# Recognition of a Lipoyl-Binding Domain by a Minibinder

The surface covered by the binder was made mostly of β-strands, with aliphatic and aromatic side chains bordered by polar ones. It belonged to a lipoyl-binding domain-containing protein from a candidate division KSB1 bacterium.

Target sequence: MTLSVTIGEHSFSIKNINLAEHTADVNGAPVRFDFKHIHGELYSLLVNDRSYSVQINSADGADEIRLGPHIFNAVVEDAQSLALRRLKTQAQPANSEVIIKAPMPGLITRILTAPGKTVRAGQALIVIEAMKMENELKAPSDGVIAEVLAEAQSPVDKGAVLIKIKSA

Starting binder sequence: SSDPEITIEVPEDAGSPAEQFLEALRRLLARARRAGLSREERILALMLLYELFMEDPEFREAIERMRN

Folding the sequences together gives this model.
């Protein structure tokens, strides 16, 4: 198992975590650790002559994590959602609204979404018929539909604004 | 089969160093669950990440100020 975290210029890396041998590579340096389940929800870790305890209580799809005097609540988010959020932040730092335009002239045949609906990146939003072919226009990022300016069975020109999405 | 690889990038505008640490923990736990890590593997990864943050003076000071 490999874990990498980057925050600005700070980089944190844990590689080759081996529970059976109690070893890992921590920021490029091999370490040995002692990891134990104590009882119930309580665990301990001994590494680099330091001892840590953690208690994790899981309820309603969230984890409450007690690390010494700190209590944290975790929300589940997958690797793809994190990557898309990072790209969205870099690509649209000042504007959280995404505009979907017609890539070519054609006929809008179907509208697959509505104002207020949550959409994910890659989700089909509108079908346009052009050159006897159906083309799906997809959400470029996660978000919520703010406006639908397109009408089904209506012709549109290249560059026509069809949908506005508020990034999540 | 293949070992899970979890890569987390926390933007600098996520807030103070303490808020950045909390965001990293949240993303770690979310990714680890989706990657199919066992409960013990998730806990170990979290504790090792905490150790790494505590070795960085900037993050250590921020996290210790949260302890009251």
């Amino acid at each position: 198992m490999t874990l990498s975290v980057t925050i600005g210029e700070h980089s944190f890396s844990i590689k080759n975590i081996n529970l059976a041998e109690h070893t890992a590579d921590v920021n490029g340096a091999p370490v040995r650790f002692d990891f134990k389940h104590i009882h119930g929800e309580l665990y301990s870790l001994l590494v680099n002559d330091r001892s840590y305890s953690v208690q994790i209580n899981s309820a309603d799809g969230a984890d409450e994590i007690r690390l010494g005097p700190h209590i944290f609540n975790a929300v589940v988010e997958d690797a793809q959602s994190l990557a898309l959020r990072r790209l969205k932040t870099q690509a649209q730092p000042a504007n959280s609204e995404v505009i979907i335009k017609a890539p070519m002239p054609g006929l809008i045949t179907r509208i697959l979404t509505a104002p207020g609906k949550t959409v994910r990146a890659g989700q089909a939003l509108i079908v346009i018929e052009a050159m006897k072919m159906e083309n799906e226009l997809k959400a470029p990022s996660d978000g919520v539909i703010a406006e639908v300016l397109a009408e089904a069975q209506s012709p549109v020109d290249k560059g026509a604004v069809l949908i506005k999405i508020k990034s999540a | 089969s293949s070992d899970p690889e979890i890569t987390i990038e926390v933007p600098e505008d996520a807030g103070s160093p303490a808020e950045q640490f909390l965001e990293a923990l949240r993303r770690l736990l979310a990714r680890a669950r989706r990657a199919g890590l066992s409960r013990e593997e998730r806990i170990l990864a979290l504790m090792l990440l905490y150790e790494l943050f505590m070795e960085d003076p900037e993050f250590r000071e921020a996290i210790e100020r949260m302890r009251n």

The 68-residue binder paired its single strand with the target's backbone from Thr2 to Thr6 and laid three helices against the neighbouring surface. Each mutant was made from the baseline, the best design up to that point. All structures and changes in binding described here were predicted, not measured.

## The loop beside the target's N-terminus

Benchmarked against the baseline, L37F ranked about equally for predicted binding and was set aside. Leucine and phenylalanine both rested against target Met1, so the ring brought this loop position no new partner.

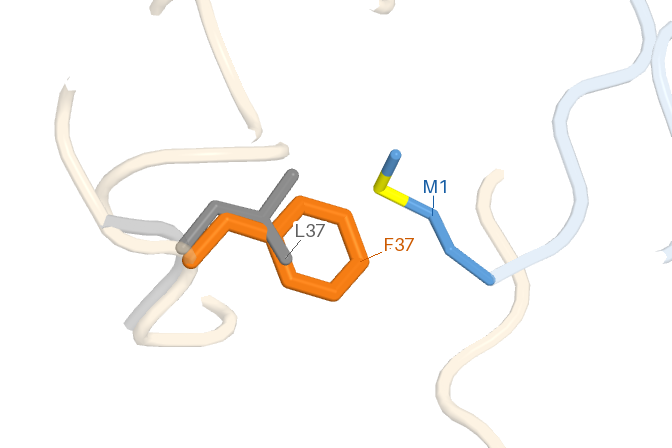
L37F beside target Met1, with the old side chain gray, the new one orange and target residues blue. In every panel, a dashed line is a polar contact in that particular model; a bond that most other predictions lack is treated as absent in the text.

With L37V, predicted binding rose sharply, and this mutant became the baseline. Valine still touched target Met1, but binder Ile6 now reached it too, while binder Glu41 hydrogen-bonded to its backbone and met target Ile17. Binder Arg33 lost target Val76. The shorter, β-branched side chain may have let its neighbours settle around the target's N-terminus.

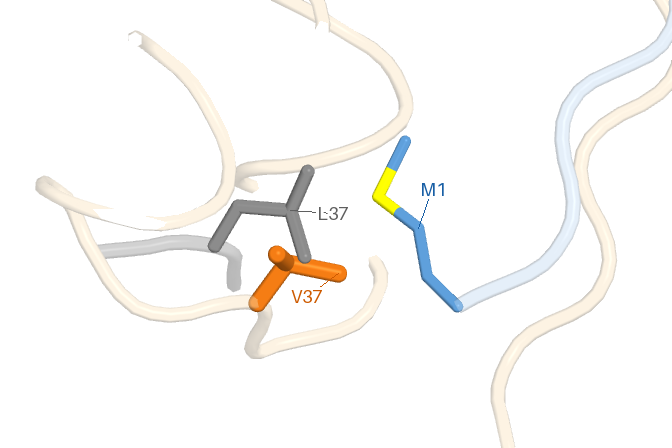
L37V beside target Met1.

## Charged side chains around the interface

The R26K mutant was predicted to bind about as well as the baseline and was not kept. In the first helix, arginine had leaned on target Val75; lysine met Ala74 instead and approached the like charge of target Arg85 without evident net cost.

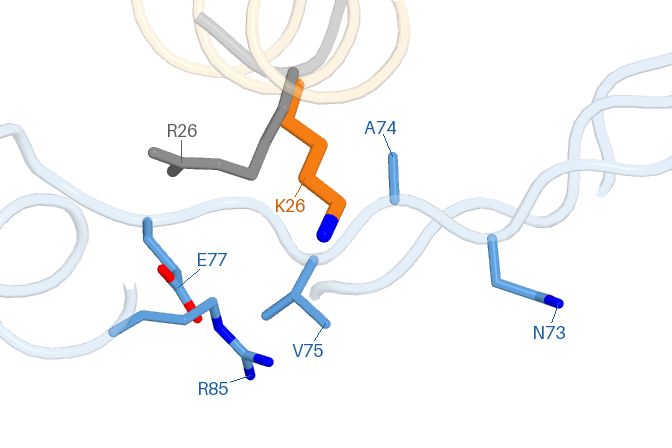
R26K with target Ala74, Val75 and Arg85.

The R39N form was modelled as gripping the target far less tightly. Arg39, in the binder's second helix, had formed a salt bridge with the target's Glu41. Asparagine lacks both the charge and the reach for this, a plausible cause, although the mutant could not be placed reliably on the target.

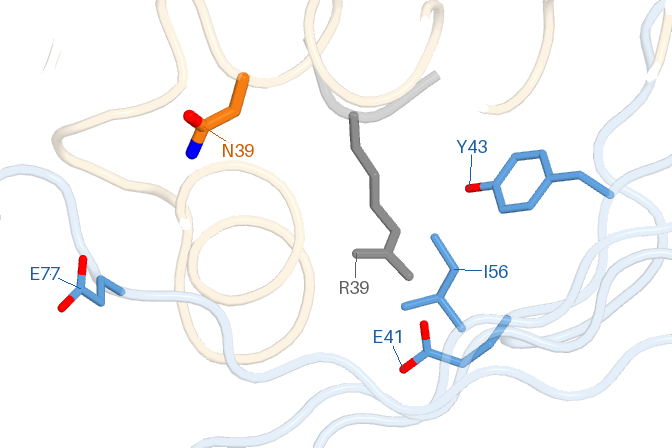
R39N laid onto the earlier pose, with target Glu41, Tyr43 and Ile56.

Introduced at the next position, E40D roughly conserved the computed affinity and was not adopted. Glutamate had lain against target Phe35, whereas the shorter aspartate only grazed Phe35 and Tyr43, suggesting that this packing contributed little.

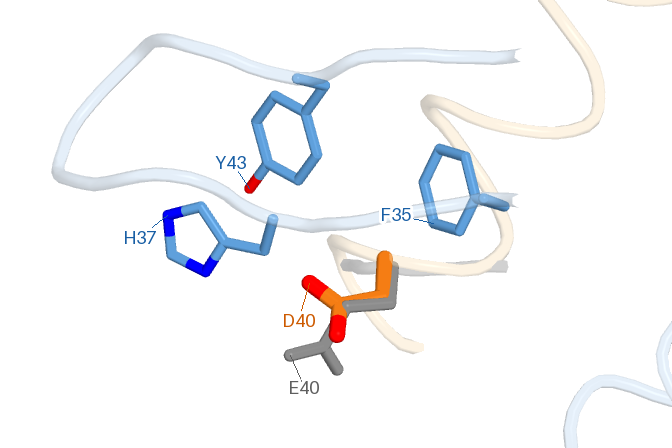
E40D with target Phe35, His37 and Tyr43.

E9D ranked about level with the baseline for predicted binding and did not replace it. Either acid at this position on the binder's strand scarcely reached target Thr6.

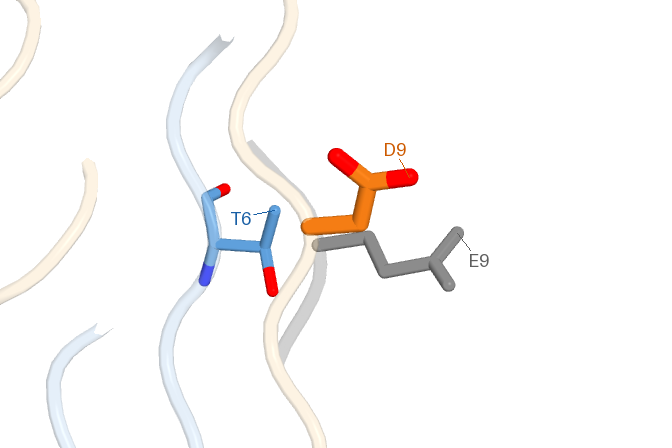
E9D beside target Thr6.

## The second helix and the loop before it

When L49H was made, predicted binding went down. Binder Leu49 had nestled among target Leu3, Val5 and Phe12. Histidine hydrogen-bonded to the backbones of Leu3 and Phe12 and reached Ile14, but lost Val5, and the contacts gained with Val37 disappeared. The new bonds apparently did not repay the disturbed hydrophobic fit.

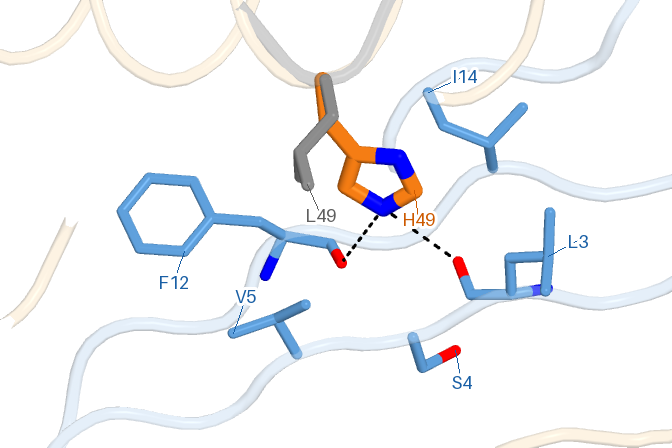
L49H among target Leu3, Val5, Phe12 and Ile14.

The L44E mutant was expected to bind far worse. Binder Leu44 had sat against target Leu19, Phe33 and Phe35. No dependable arrangement emerged for the mutant, but a carboxylate would probably be costly to bury among such nonpolar groups.

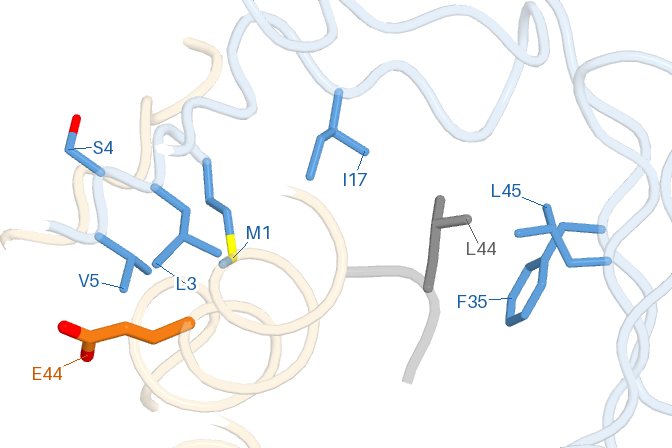
L44E laid onto the earlier pose, with target Ile17, Phe35 and Leu45.

The E41W form had a far weaker predicted grip. Binder Glu41 had touched target Met1 and Ile17 and hydrogen-bonded to the Met1 backbone. Tryptophan added target Leu19 but forfeited the bond, and the binder shifted on the target. Extra hydrophobic contact seemed a poor exchange for a polar anchor.

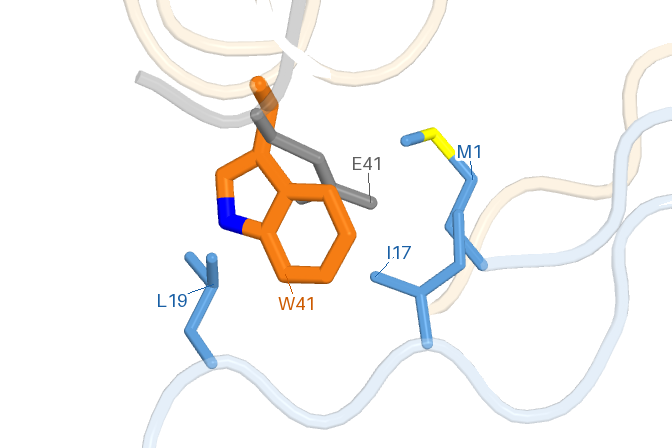
E41W with target Met1, Ile17 and Leu19.

Placed in the loop, V37M compromised the modelled affinity. Methionine still met target Met1, but the contacts that binder Ile6 and Glu41 had acquired with valine were lost. Leucine and phenylalanine had lacked them too, which suggested that compactness mattered here.

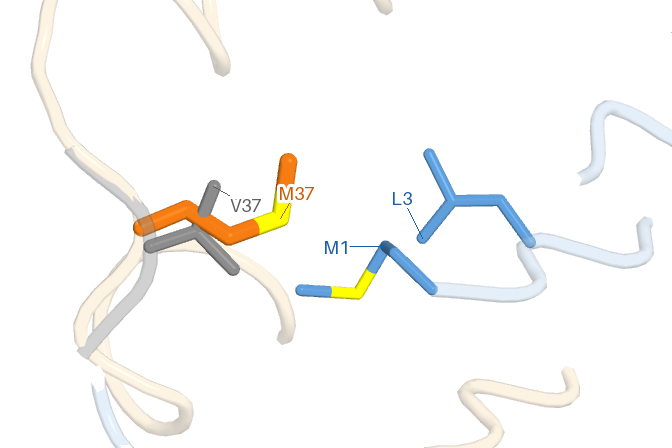
V37M with target Met1 and Leu3, the old binder laid onto the new pose.

Set against the baseline, Y50W ranked higher for predicted binding and was carried forward alongside L37V. Binder Tyr50 had contacted target Tyr52, Leu67 and His70; tryptophan exchanged His70 for Val54. Binder Phe21 and Leu29 also gained target Leu67 and Ile65, respectively, and binder Arg33 formed a salt bridge with target Asp63. The broader indole probably filled this hydrophobic patch better and helped seat the first helix.

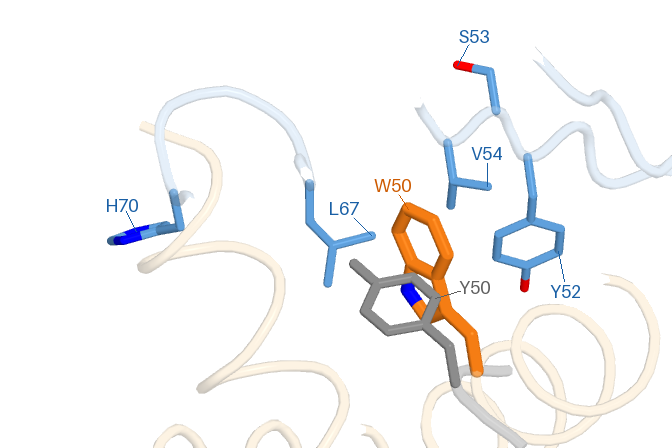
Y50W with target Tyr52, Val54, Leu67 and His70.

## Across the face of the target's strands

On making I6A, predicted binding fell steeply. The binder's strand kept its backbone hydrogen bonds to target Thr2 and Ser4, but alanine lost isoleucine's side-chain contacts with Met1 and Leu3. Strand pairing thus appeared to need hydrophobic support.

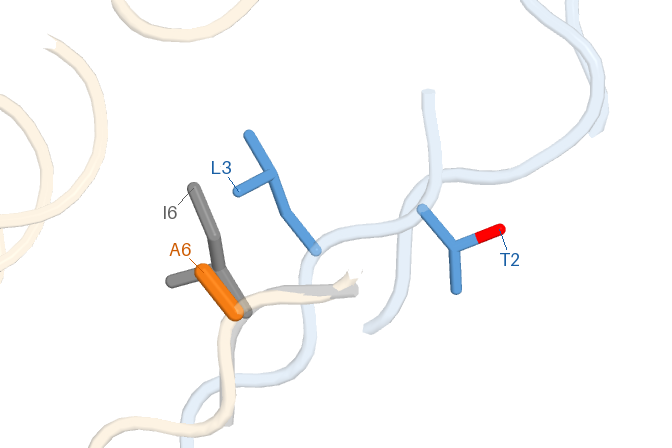
I6A with target Thr2 and Leu3, the old binder laid onto the new pose.

The F59Y mutant was computed to bind less well. In the binder's third helix, Phe59 had touched target Ile7, His10 and Phe12, of which tyrosine retained only Phe12. Binder Glu41 also lost its hydrogen bond to target Met1. The added hydroxyl may have displaced the ring from a snug site.

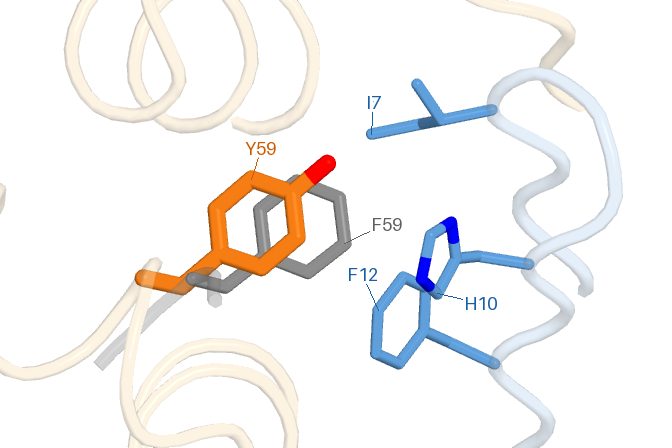
F59Y with target Ile7, His10 and Phe12.

The E51D form was predicted to hold the target about as tightly, leaving the baseline unchanged. From the second helix, both acids packed against target Val47 and Tyr52, hydrogen-bonded to Asn48 and Tyr52, and paired with the charge of Arg50. The carboxylate seemed to matter more than the length of its stem.

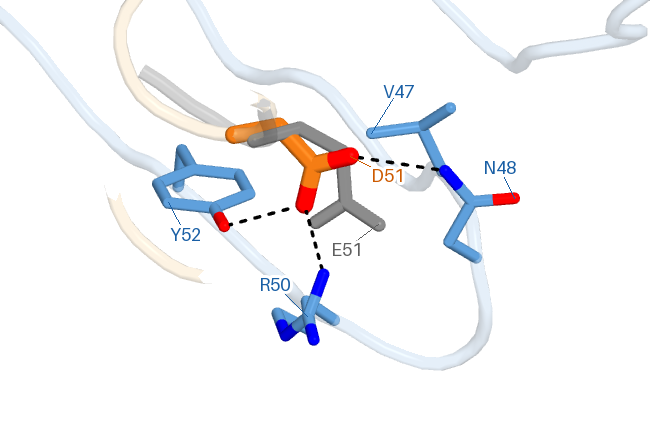
E51D with target Val47, Asn48, Arg50 and Tyr52.

Introduced into the same helix, L49I severely compromised predicted affinity. Leucine had contacted target Val5 and Phe12 in this baseline, whereas isoleucine turned to Leu3 and Ile14. As with histidine, both the Val5 contact and the hydrogen bond from binder Glu41 vanished, implying that the site selected for shape as well as hydrophobicity.

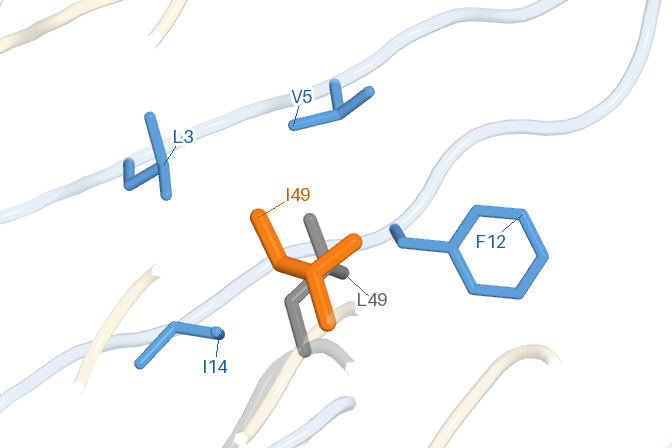
L49I among target Leu3, Val5, Phe12 and Ile14.

## The margins near target Met1 and Val76

Compared with the baseline, E41G ranked lower for predicted binding. Glycine hardly touched target Met1 and, like tryptophan, gave up the hydrogen bond to its backbone. Its flexibility may also have loosened the binder's second helix.

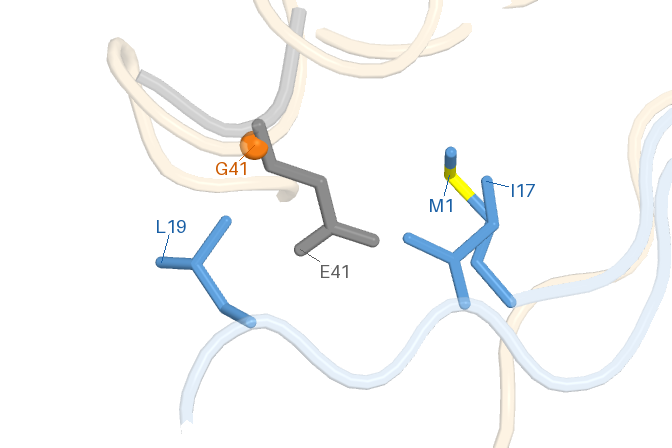
E41G with target Met1, Ile17 and Leu19.

With A30S in the first helix, modelled binding declined. Alanine had only brushed target Val75 and Val76, and serine only brushed Val76 and Glu77, so the direct contacts did not explain the result. The effect may have been indirect, since binder Phe21, Leu29 and Leu44 lost packing partners, though other residues gained some.

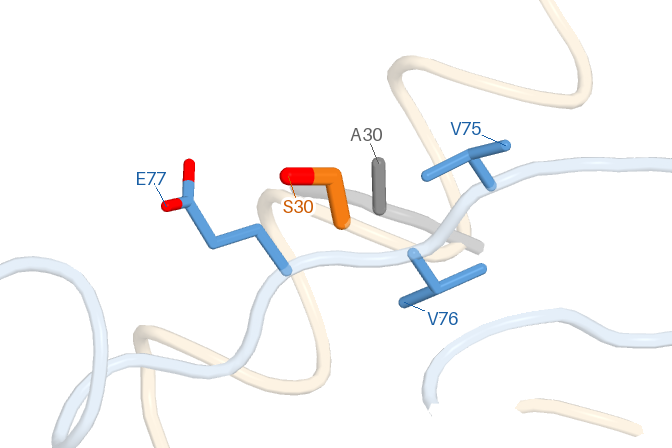
A30S with target Val75, Val76 and Glu77.

## The interface as a whole

The best design was L37V+Y50W, which ranked far above the starting binder in predicted binding.

Final binder sequence: SSDPEITIEVPEDAGSPAEQFLEALRRLLARARRAGVSREERILALMLLWELFMEDPEFREAIERMRN

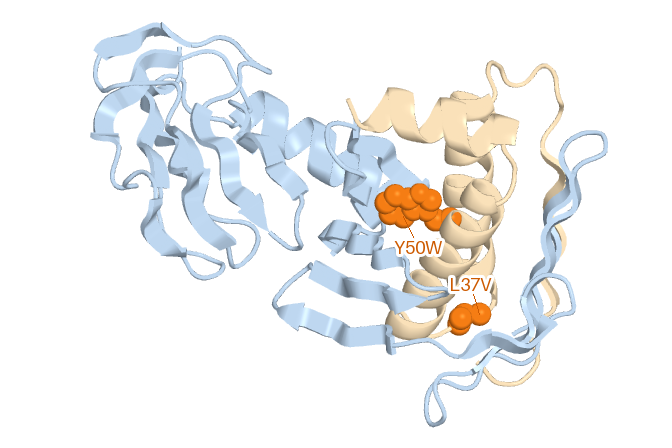
The final complex, with the target pale blue, the binder pale orange and the substituted Val37 and Trp50 side chains as orange spheres.

The predictions favored a binder that paired with the target's first strand and covered the adjoining hydrophobic surface with closely fitted side chains: Ile6 on the strand, compact Val37 in the loop, Leu44, Leu49 and broad Trp50 on the second helix, and Phe59 on the third. They also favored long, basic Arg39, which in the final model hydrogen-bonded to target Tyr43, Ser58 and the Ile56 backbone, and a glutamate at binder position 41 to engage the backbone of target Met1.

Exchanges that preserved charge were tolerated at binder positions 9, 26, 40 and 51. The changes predicted to be worth avoiding were trimming Ile6, enlarging Val37, rebranching Leu49, giving up the polar anchors at 39 and 41, and adding polarity at 30, 44, 49 or 59.